Designing a minibinder against a Verrucomicrobium response regulator

The binder covers a mostly helical surface of its target, a response regulator from Verrucomicrobium, where a hydrophobic strip runs between polar and charged side chains and neighbouring loops. The binder has 77 residues and meets this surface with its second and third helices.

Target sequence: MPVTSFPPLDQHVVSIAVVDDHSIICAVFRSIAEDTPGLTFAWSAPDVRQGAAALQRELPDLLVVDVNLPDGSGYELARQALQEHRSLKVLVVSTNEGRVYSEQAHKAGARGFVNKNTSPDELLHAINTIRSGGTYFNPALKEPGLA

Starting binder: MRRREFRRRLRRIRREIDELRDGFFREEREAALEAYRRLRAALDDEDVDDDEIEKELRLVEKFIDYLLFLLRKRRRQ

Co-folded model of the target and the binder:
């Protein structure tokens, strides 16, 4: 029997929304949410404009945002959404590799960054880390305060 | 070369999508078929970068592996 270990405190259901123009990424996160106790899938949108409109209609607990969207930057969408919705948490995803992309996501206020070509297990781990109040950056950020 | 390998991997993807015909993952199967069709078109386009094709192949392969894992999990229940 696998150990199902969600946070020990009573956690309400965490809703996930995705902004990505690649339908398979939206489907990955939908499948993860639907197969994971305590997660639910709110909506997906294919671009910045539709994602921003969806946020106004239904605010998720966690927004997954692709960096490169057909009509703009996912970093800018994340930054603006976080400014408008202080309770929102953001996970940025991208096919881009390298610490600079994790750092850009962190600068935008995101709670995490992962390469979207990673395994669904890592995607779920990132989600669980963020819903528990942590951050998940892969590649890891430089340590704050280390020079 | 790389495109010949990519075509072989794409053919495997296509067969694995057929294993998902049980109806439990209809929307997910349709997303995989869409990605398959995009990859097939990309392989015929000389202007598409091979590194970008491989990134997309890996994404689709991982997604299908996940769906097959979930299918096996459901069949045990």
């Amino acid at each position: 029997m696998p150990v199902t270990s969600f946070p020990p405190l009573d956690q309400h259901v965490v809703s996930i929304a995705v902004v990505d123009d690649h339908s398979i990424i939206c489907a990955v996160f939908r499948s993860i949410a639907e197969d994971t106790p305590g997660l639910t899938f709110a909506w997906s949108a294919p671009d910045v404009r539709q994602g921003a409109a969806a946020l106004q209609r239904e605010l998720p607990d966690l927004l997954v945002v692709d960096v490169n969207l057909p009509d703009g930057s996912g970093y800018e969408l994340a930054r603006q959404a976080l400014q408008e919705h202080r309770s929102l948490k953001v996970l940025v995803v991208s096919t881009n590799e390298g610490r600079v992309y994790s750092e850009q996501a962190h600068k935008a206020g995101a709670r995490g960054f992962v390469n979207k070509n990673t395994s669904p297990d890592e995607l779920l781990h990132a989600i669980n880390t963020i819903r528990s109040g942590g951050t998940y950056f892969n590649p890891a950020l430089k340590e704050p305060g280390l020079a | 070369m790389r495109r010949r390998e990519f075509r072989r991997r794409l053919r495997r993807i296509r067969r694995e999508i057929d294993e998902l015909r049980d109806g439990f993952f209809r929307e997910e199967r349709e997303a995989a078929l869409e990605a398959y069709r995009r990859l097939r078109a990309a392989l015929d386009d000389e202007d598409v970068d091979d590194d970008e094709i491989e990134k997309e192949l890996r994404l689709v392969e991982k997604f299908i592996d996940y769906l097959l894992f979930l299918l096996r999990k459901r069949r045990r229940q």

Every structure and every shift in binding described here is computed, and none is measured. Each trial alters the reference, the best design so far, and is compared with it. Changes are always in the binder.

What does E28D+E56K do to the starting design? It is predicted to be harmful. Binder E28, on the second helix, hydrogen-bonds to target S31 near the like charge of target E34, while binder E56, on the third, hydrogen-bonds to target H22. Aspartate shortens one side chain and lysine reverses the charge of the other. The variant cannot be placed reliably, and either change could be responsible.

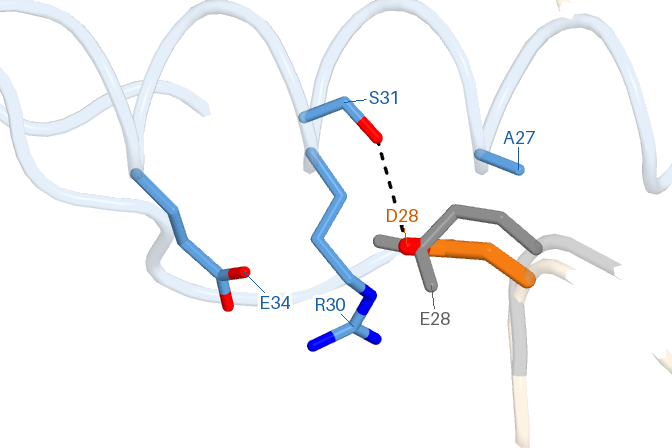
Binder E28D near target A27, R30, S31 and E34, with the old side chain gray, the new one orange and target residues blue. The close-ups each come from a single predicted structure, whose polar contacts are dashed; the text follows the consensus of the predictions, so the two can differ.

How does A35G+K55S fare? Predicted binding is about unchanged. Binder position 35 only grazes target I24 before and after, and position 55 keeps a faint touch on target N117 while leaving T95. Both seem peripheral. Binder K73 also loses its salt bridge to target D35, at no evident cost. The reference stays.

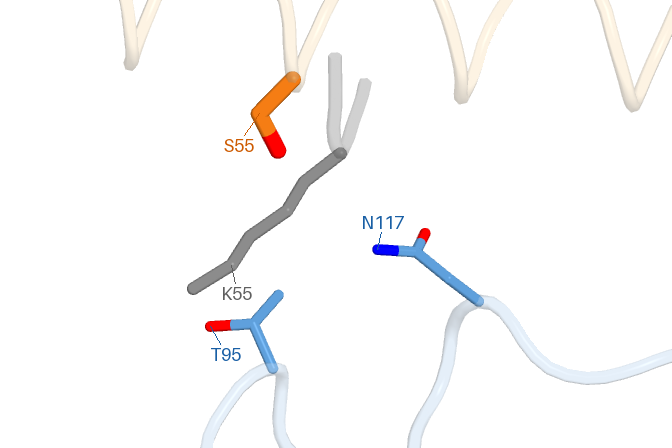
Binder K55S beside target T95 and N117.

What about E56L+Y66I? The pair comes out behind in the prediction. Leucine cannot make the hydrogen bond from binder E56 to target H22, and isoleucine replaces a third-helix ring that lies against target S31, I32 and P120. With no dependable pose, the two effects cannot be separated.

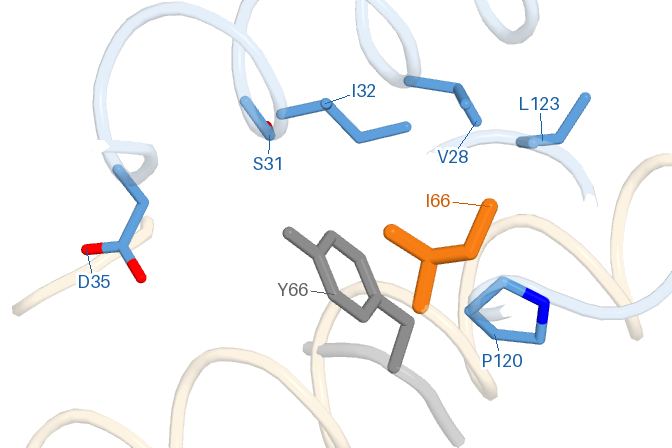
Binder Y66I among target V28, S31, I32, D35, P120 and L123.

Where does K55Q+F63N lead? It is predicted to diminish binding. Binder K55 is marginal, whereas F63 rests on target I24, A27 and V28 in the hydrophobic strip. Losing that ring may cost packing in this setting, but the variant's placement is too uncertain to tell.

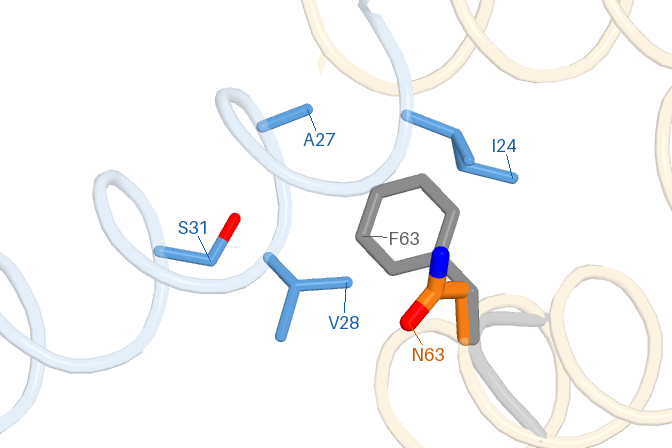
Binder F63N near target I24, A27, V28 and S31, with the variant laid onto the earlier pose.

And K62H alone? It is predicted to be helpful. The third-helix lysine lies against target N117 and T118, and the histidine moves along to T118 and S119. A compact, mostly neutral ring may settle against this stretch better than a flexible charged chain. K62H enters the reference.

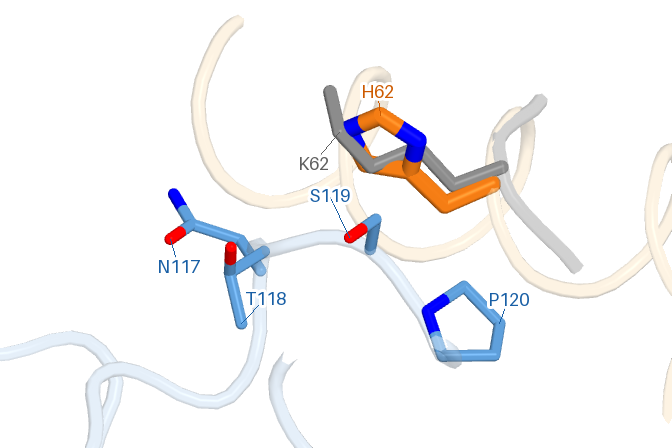
Binder K62H beside target N117, T118, S119 and P120.

What follows from E28Q? The change is predicted to be harmless, with no real gain. Glutamine keeps the hydrogen bond to target S31 and, being a donor too, adds one to target E34. That attractive chemistry does not translate into an advantage, and the reference stands.

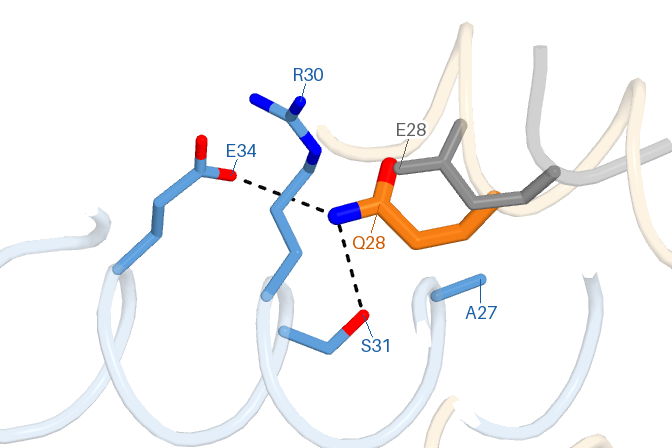
Binder E28Q near target A27, R30, S31 and E34.

How about E56L+F63V? Predicted binding is reduced. The binder again gives up its hydrogen-bonding group for target H22, and valine replaces a ring now touching target I24, I25, V28 and L123. No clear pose emerges. Each setback involving position 56 casts suspicion on it, though always alongside another change.

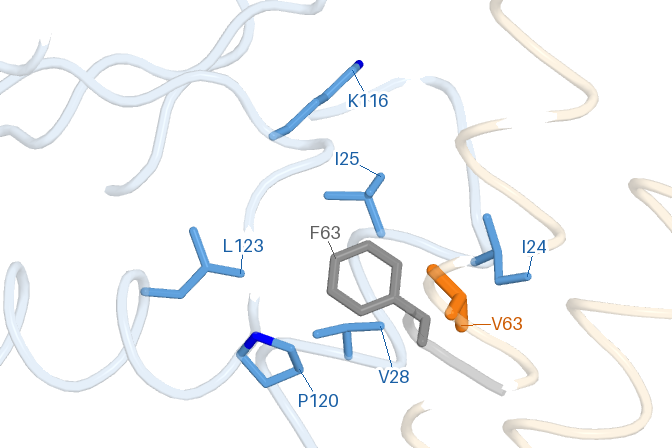
Binder F63V among target I24, I25, V28, K116, P120 and L123.

What does E28Q+I64V bring? It comes out about level in the prediction. Binder Q28 retains the bond to target S31, and the shorter valine loses a faint contact with target I24. Elsewhere, binder H62 gains a hydrogen bond to the backbone of target N117, while binder A31 leaves target S23. Neither change is kept.

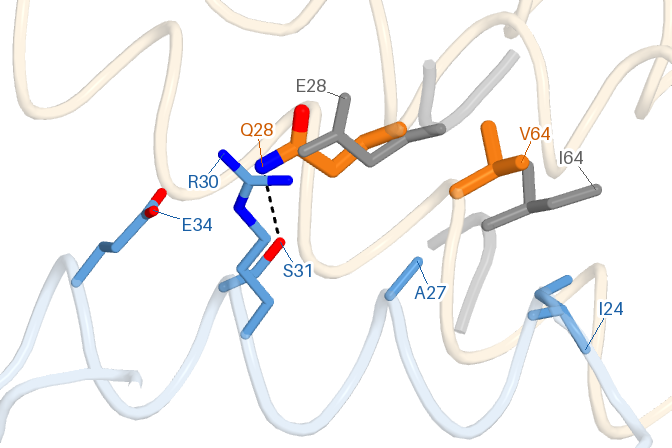
Binder E28Q and I64V with target I24, A27, R30, S31 and E34.

What happens with A31K? It is predicted to be very harmful. Binder A31, on the second helix, sits against target S23 and I24, and with lysine the binder finds no convincing placement. The likely reason is that a methyl group fits here while a long charged chain holds the helices apart.

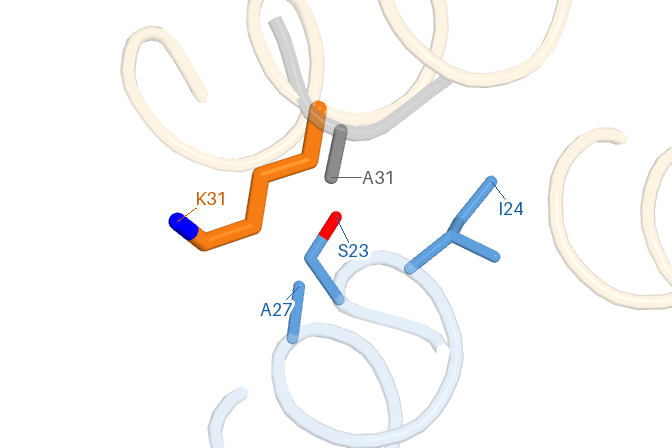
Binder A31K beside target S23, I24 and A27.

And A31G+L70Y? This variant falls behind in the prediction. Glycine removes the methyl facing target S23 and I24 and tends to loosen a helix. Tyrosine adds bulk where binder L70, on the third helix, meets target D35. Either could hurt, and the pose is too uncertain to choose between them.

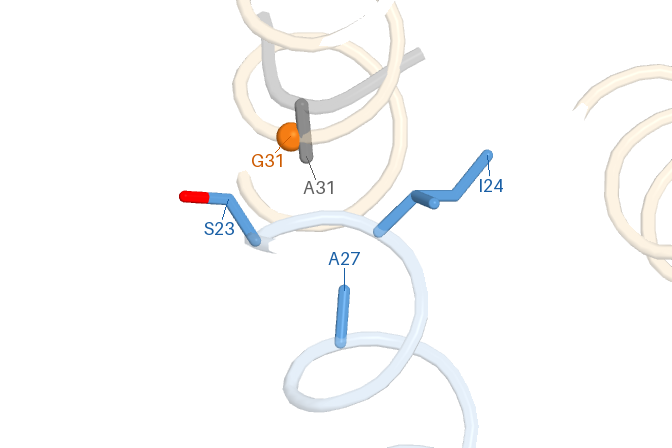
Binder A31G beside target S23, I24 and A27.

What comes of E28Q+Y66A? It is predicted to boost binding greatly. Binder Q28 keeps the bond to target S31 and leans on A27. Alanine at binder position 66 still touches target V28 and P120 but gives up the tyrosine's contacts with S31 and I32. Binder R38 and H62 gain hydrogen bonds to the backbone of target D21 and K116, respectively, and binder L59 reaches target H22.

Since E28Q alone made little difference, Y66A is the likelier driver, though the two may cooperate. Removing the ring may let the binder seat more closely. Both changes join the reference.

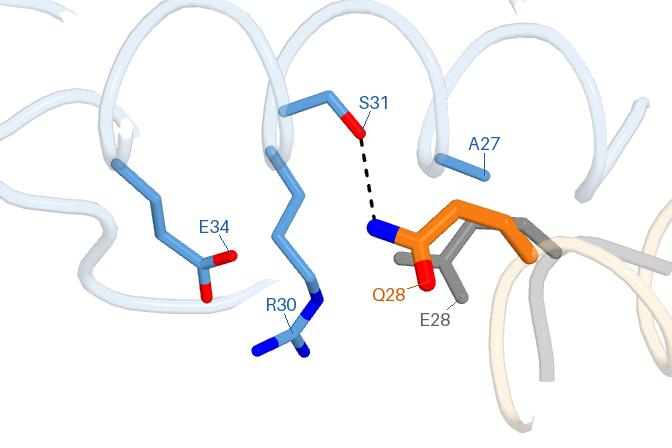
Binder E28Q with target A27, R30, S31 and E34.

How does E27F+E56V+F63L+R74I compare? Predicted binding is sharply reduced. Hydrophobic side chains replace the binder's E27, salt-bridged to target R30, its R74, salt-bridged to target D35, and its E56, hydrogen-bonded to target H22. Leucine also reshapes the contact with target I24, I25, V28 and K116. No trustworthy pose results. Stripping away polar partners is a plausible cause, but no single change can be blamed.

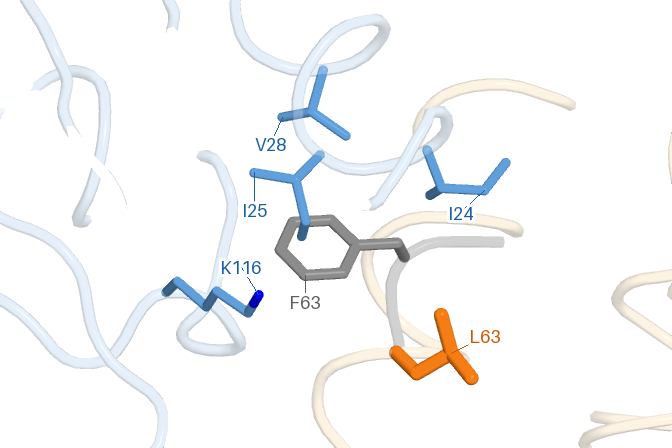
Binder F63L among target I24, I25, V28 and K116.

What of R38K+I64W+L67F+R74K? The set is predicted to diminish binding. Binder K74 preserves the salt bridge to target D35, and W64 still meets target I24. However, K38 loses the arginine's bond to the backbone of target D21, and F67 only brushes target V28, where leucine nestled against both I24 and V28. Those losses may explain the result, and the larger rings bring no visible extra packing.

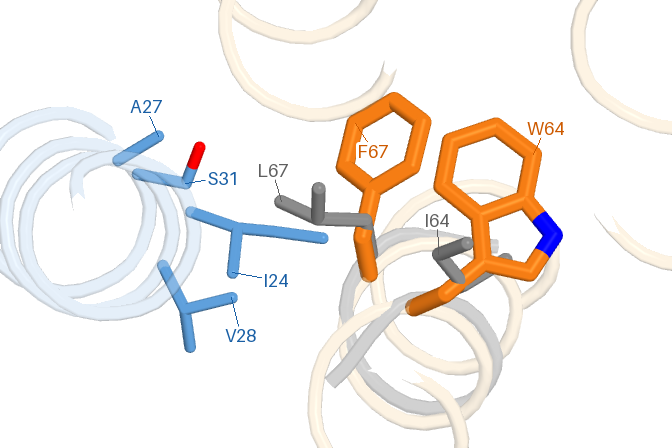
Binder L67F and I64W near target I24, A27, V28 and S31.

What is the effect of L33Q+K73R? Predicted binding is essentially unchanged. Binder position 33 makes no lasting target contact with either side chain. Binder K73, late in the third helix, now pairs with target D121, and arginine keeps that salt bridge. The reference is retained.

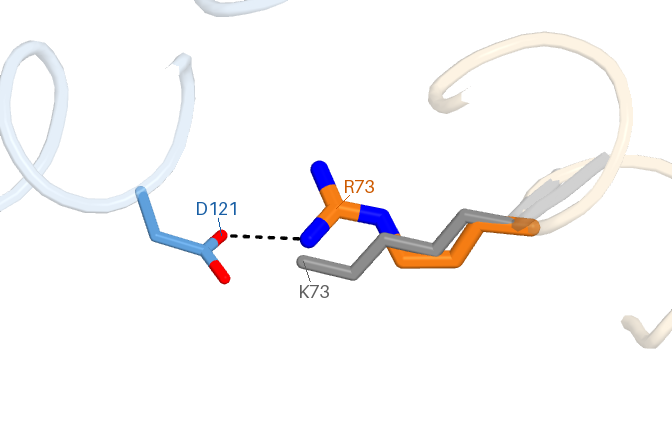
Binder K73R beside target D121.

And K73R by itself? It is predicted to be harmless and is not kept. The salt bridge to target D121 persists, suggesting that either positive side chain serves.

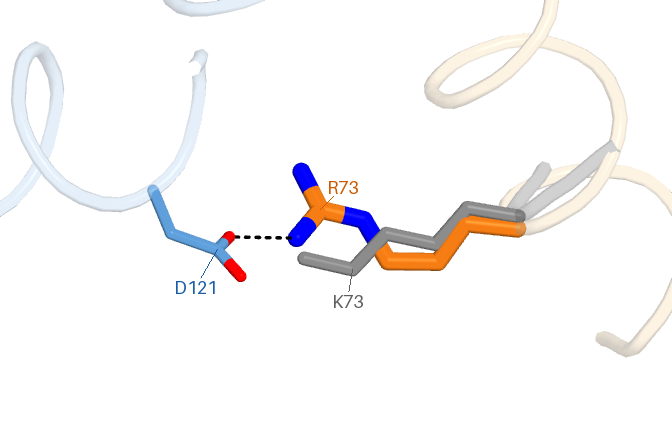
Binder K73R, as a single change, with target D121.

Where does L43I+D45N+L57A+F63N land? It comes out ahead in the prediction. Binder positions 43, 45 and 57, in the second helix, a loop and the third helix, make no sustained target contact before or after. Binder N63 keeps the ring's contacts with target I24 and V28, drops I25 and K116, and hydrogen-bonds to N117. Binder R38 gains contact with target H22, and L67 with target A27, while binder H62 loses its backbone bond.

An amide may suit this border between hydrophobic strip and polar loop. Yet F63N was part of an earlier setback, so it may depend on its surroundings, or the distant changes may act through the fold. All of these changes enter the reference.

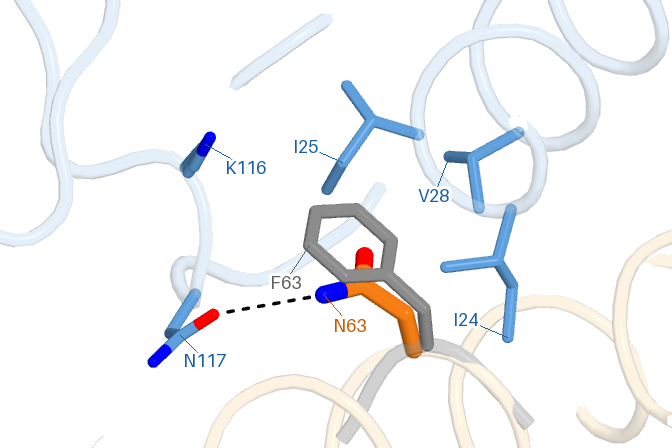
Binder F63N among target I24, I25, V28, K116 and N117.

What does K55Q do on its own? It leaves predicted binding about the same. The lysine skims target T95 and N96, and glutamine forms a hydrogen bond to T95, perhaps too exposed to add much. The reference holds. This tolerance hints that F63N caused the earlier pair's setback, although the background has since changed.

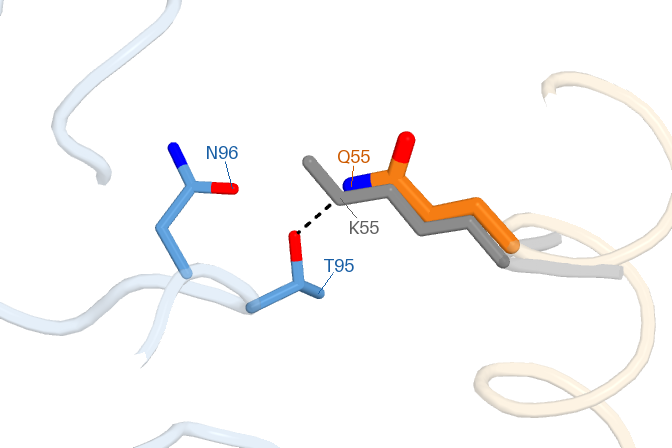
Binder K55Q beside target T95 and N96.

What does E27P do? It is predicted to be severely harmful. Binder E27 forms a salt bridge with target R30, whereas proline has no stable target contact. Proline also lacks the backbone hydrogen a helix needs, so distortion of the second helix may compound the lost charge.

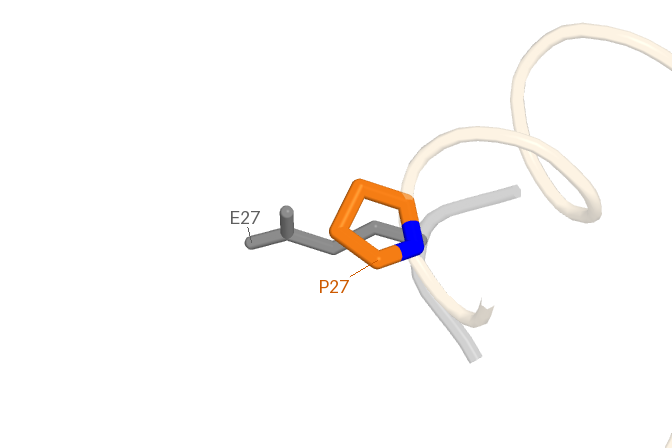
Binder E27P, with the old binder laid onto the new pose.

The best design overall carries E28Q+L43I+D45N+L57A+K62H+F63N+Y66A. It comes out far ahead of the start in the prediction, with a confidently modelled interface.

Final binder: MRRREFRRRLRRIRREIDELRDGFFREQREAALEAYRRLRAAIDNEDVDDDEIEKEARLVEHNIDALLFLLRKRRRQ

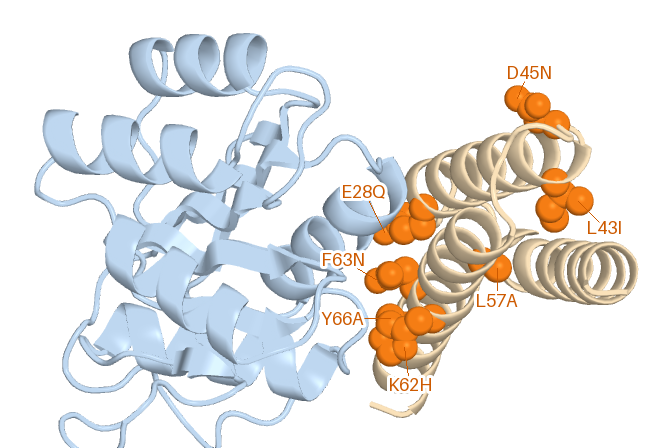
The whole final complex, with the target pale blue, the binder pale orange and side chains that differ from the start as orange spheres.

What, then, does this target want? At the centre, the predictions favor modest side chains: alanine at binder position 31 against target S23, alanine at 66 against target P120, and leucine at 67 on target I24, A27 and V28. Binder F69 and L70 also cover target P120. Beside target N117, they favor binder H62 and, in the final setting, N63.

Around this centre, the favored design matches polar partners: binder E27 with target R30, Q28 with S31, E34 with S23, R38 with D21, E56 with H22, and positive side chains at 73 and 74 with D121 and D35. Binder positions 33 and 55 appear tolerant. The predictions argue against lysine at 31 and proline at 27 and, less firmly because other changes came along, against replacing E56 or R38 or putting large rings at 64, 66, 67 and 70.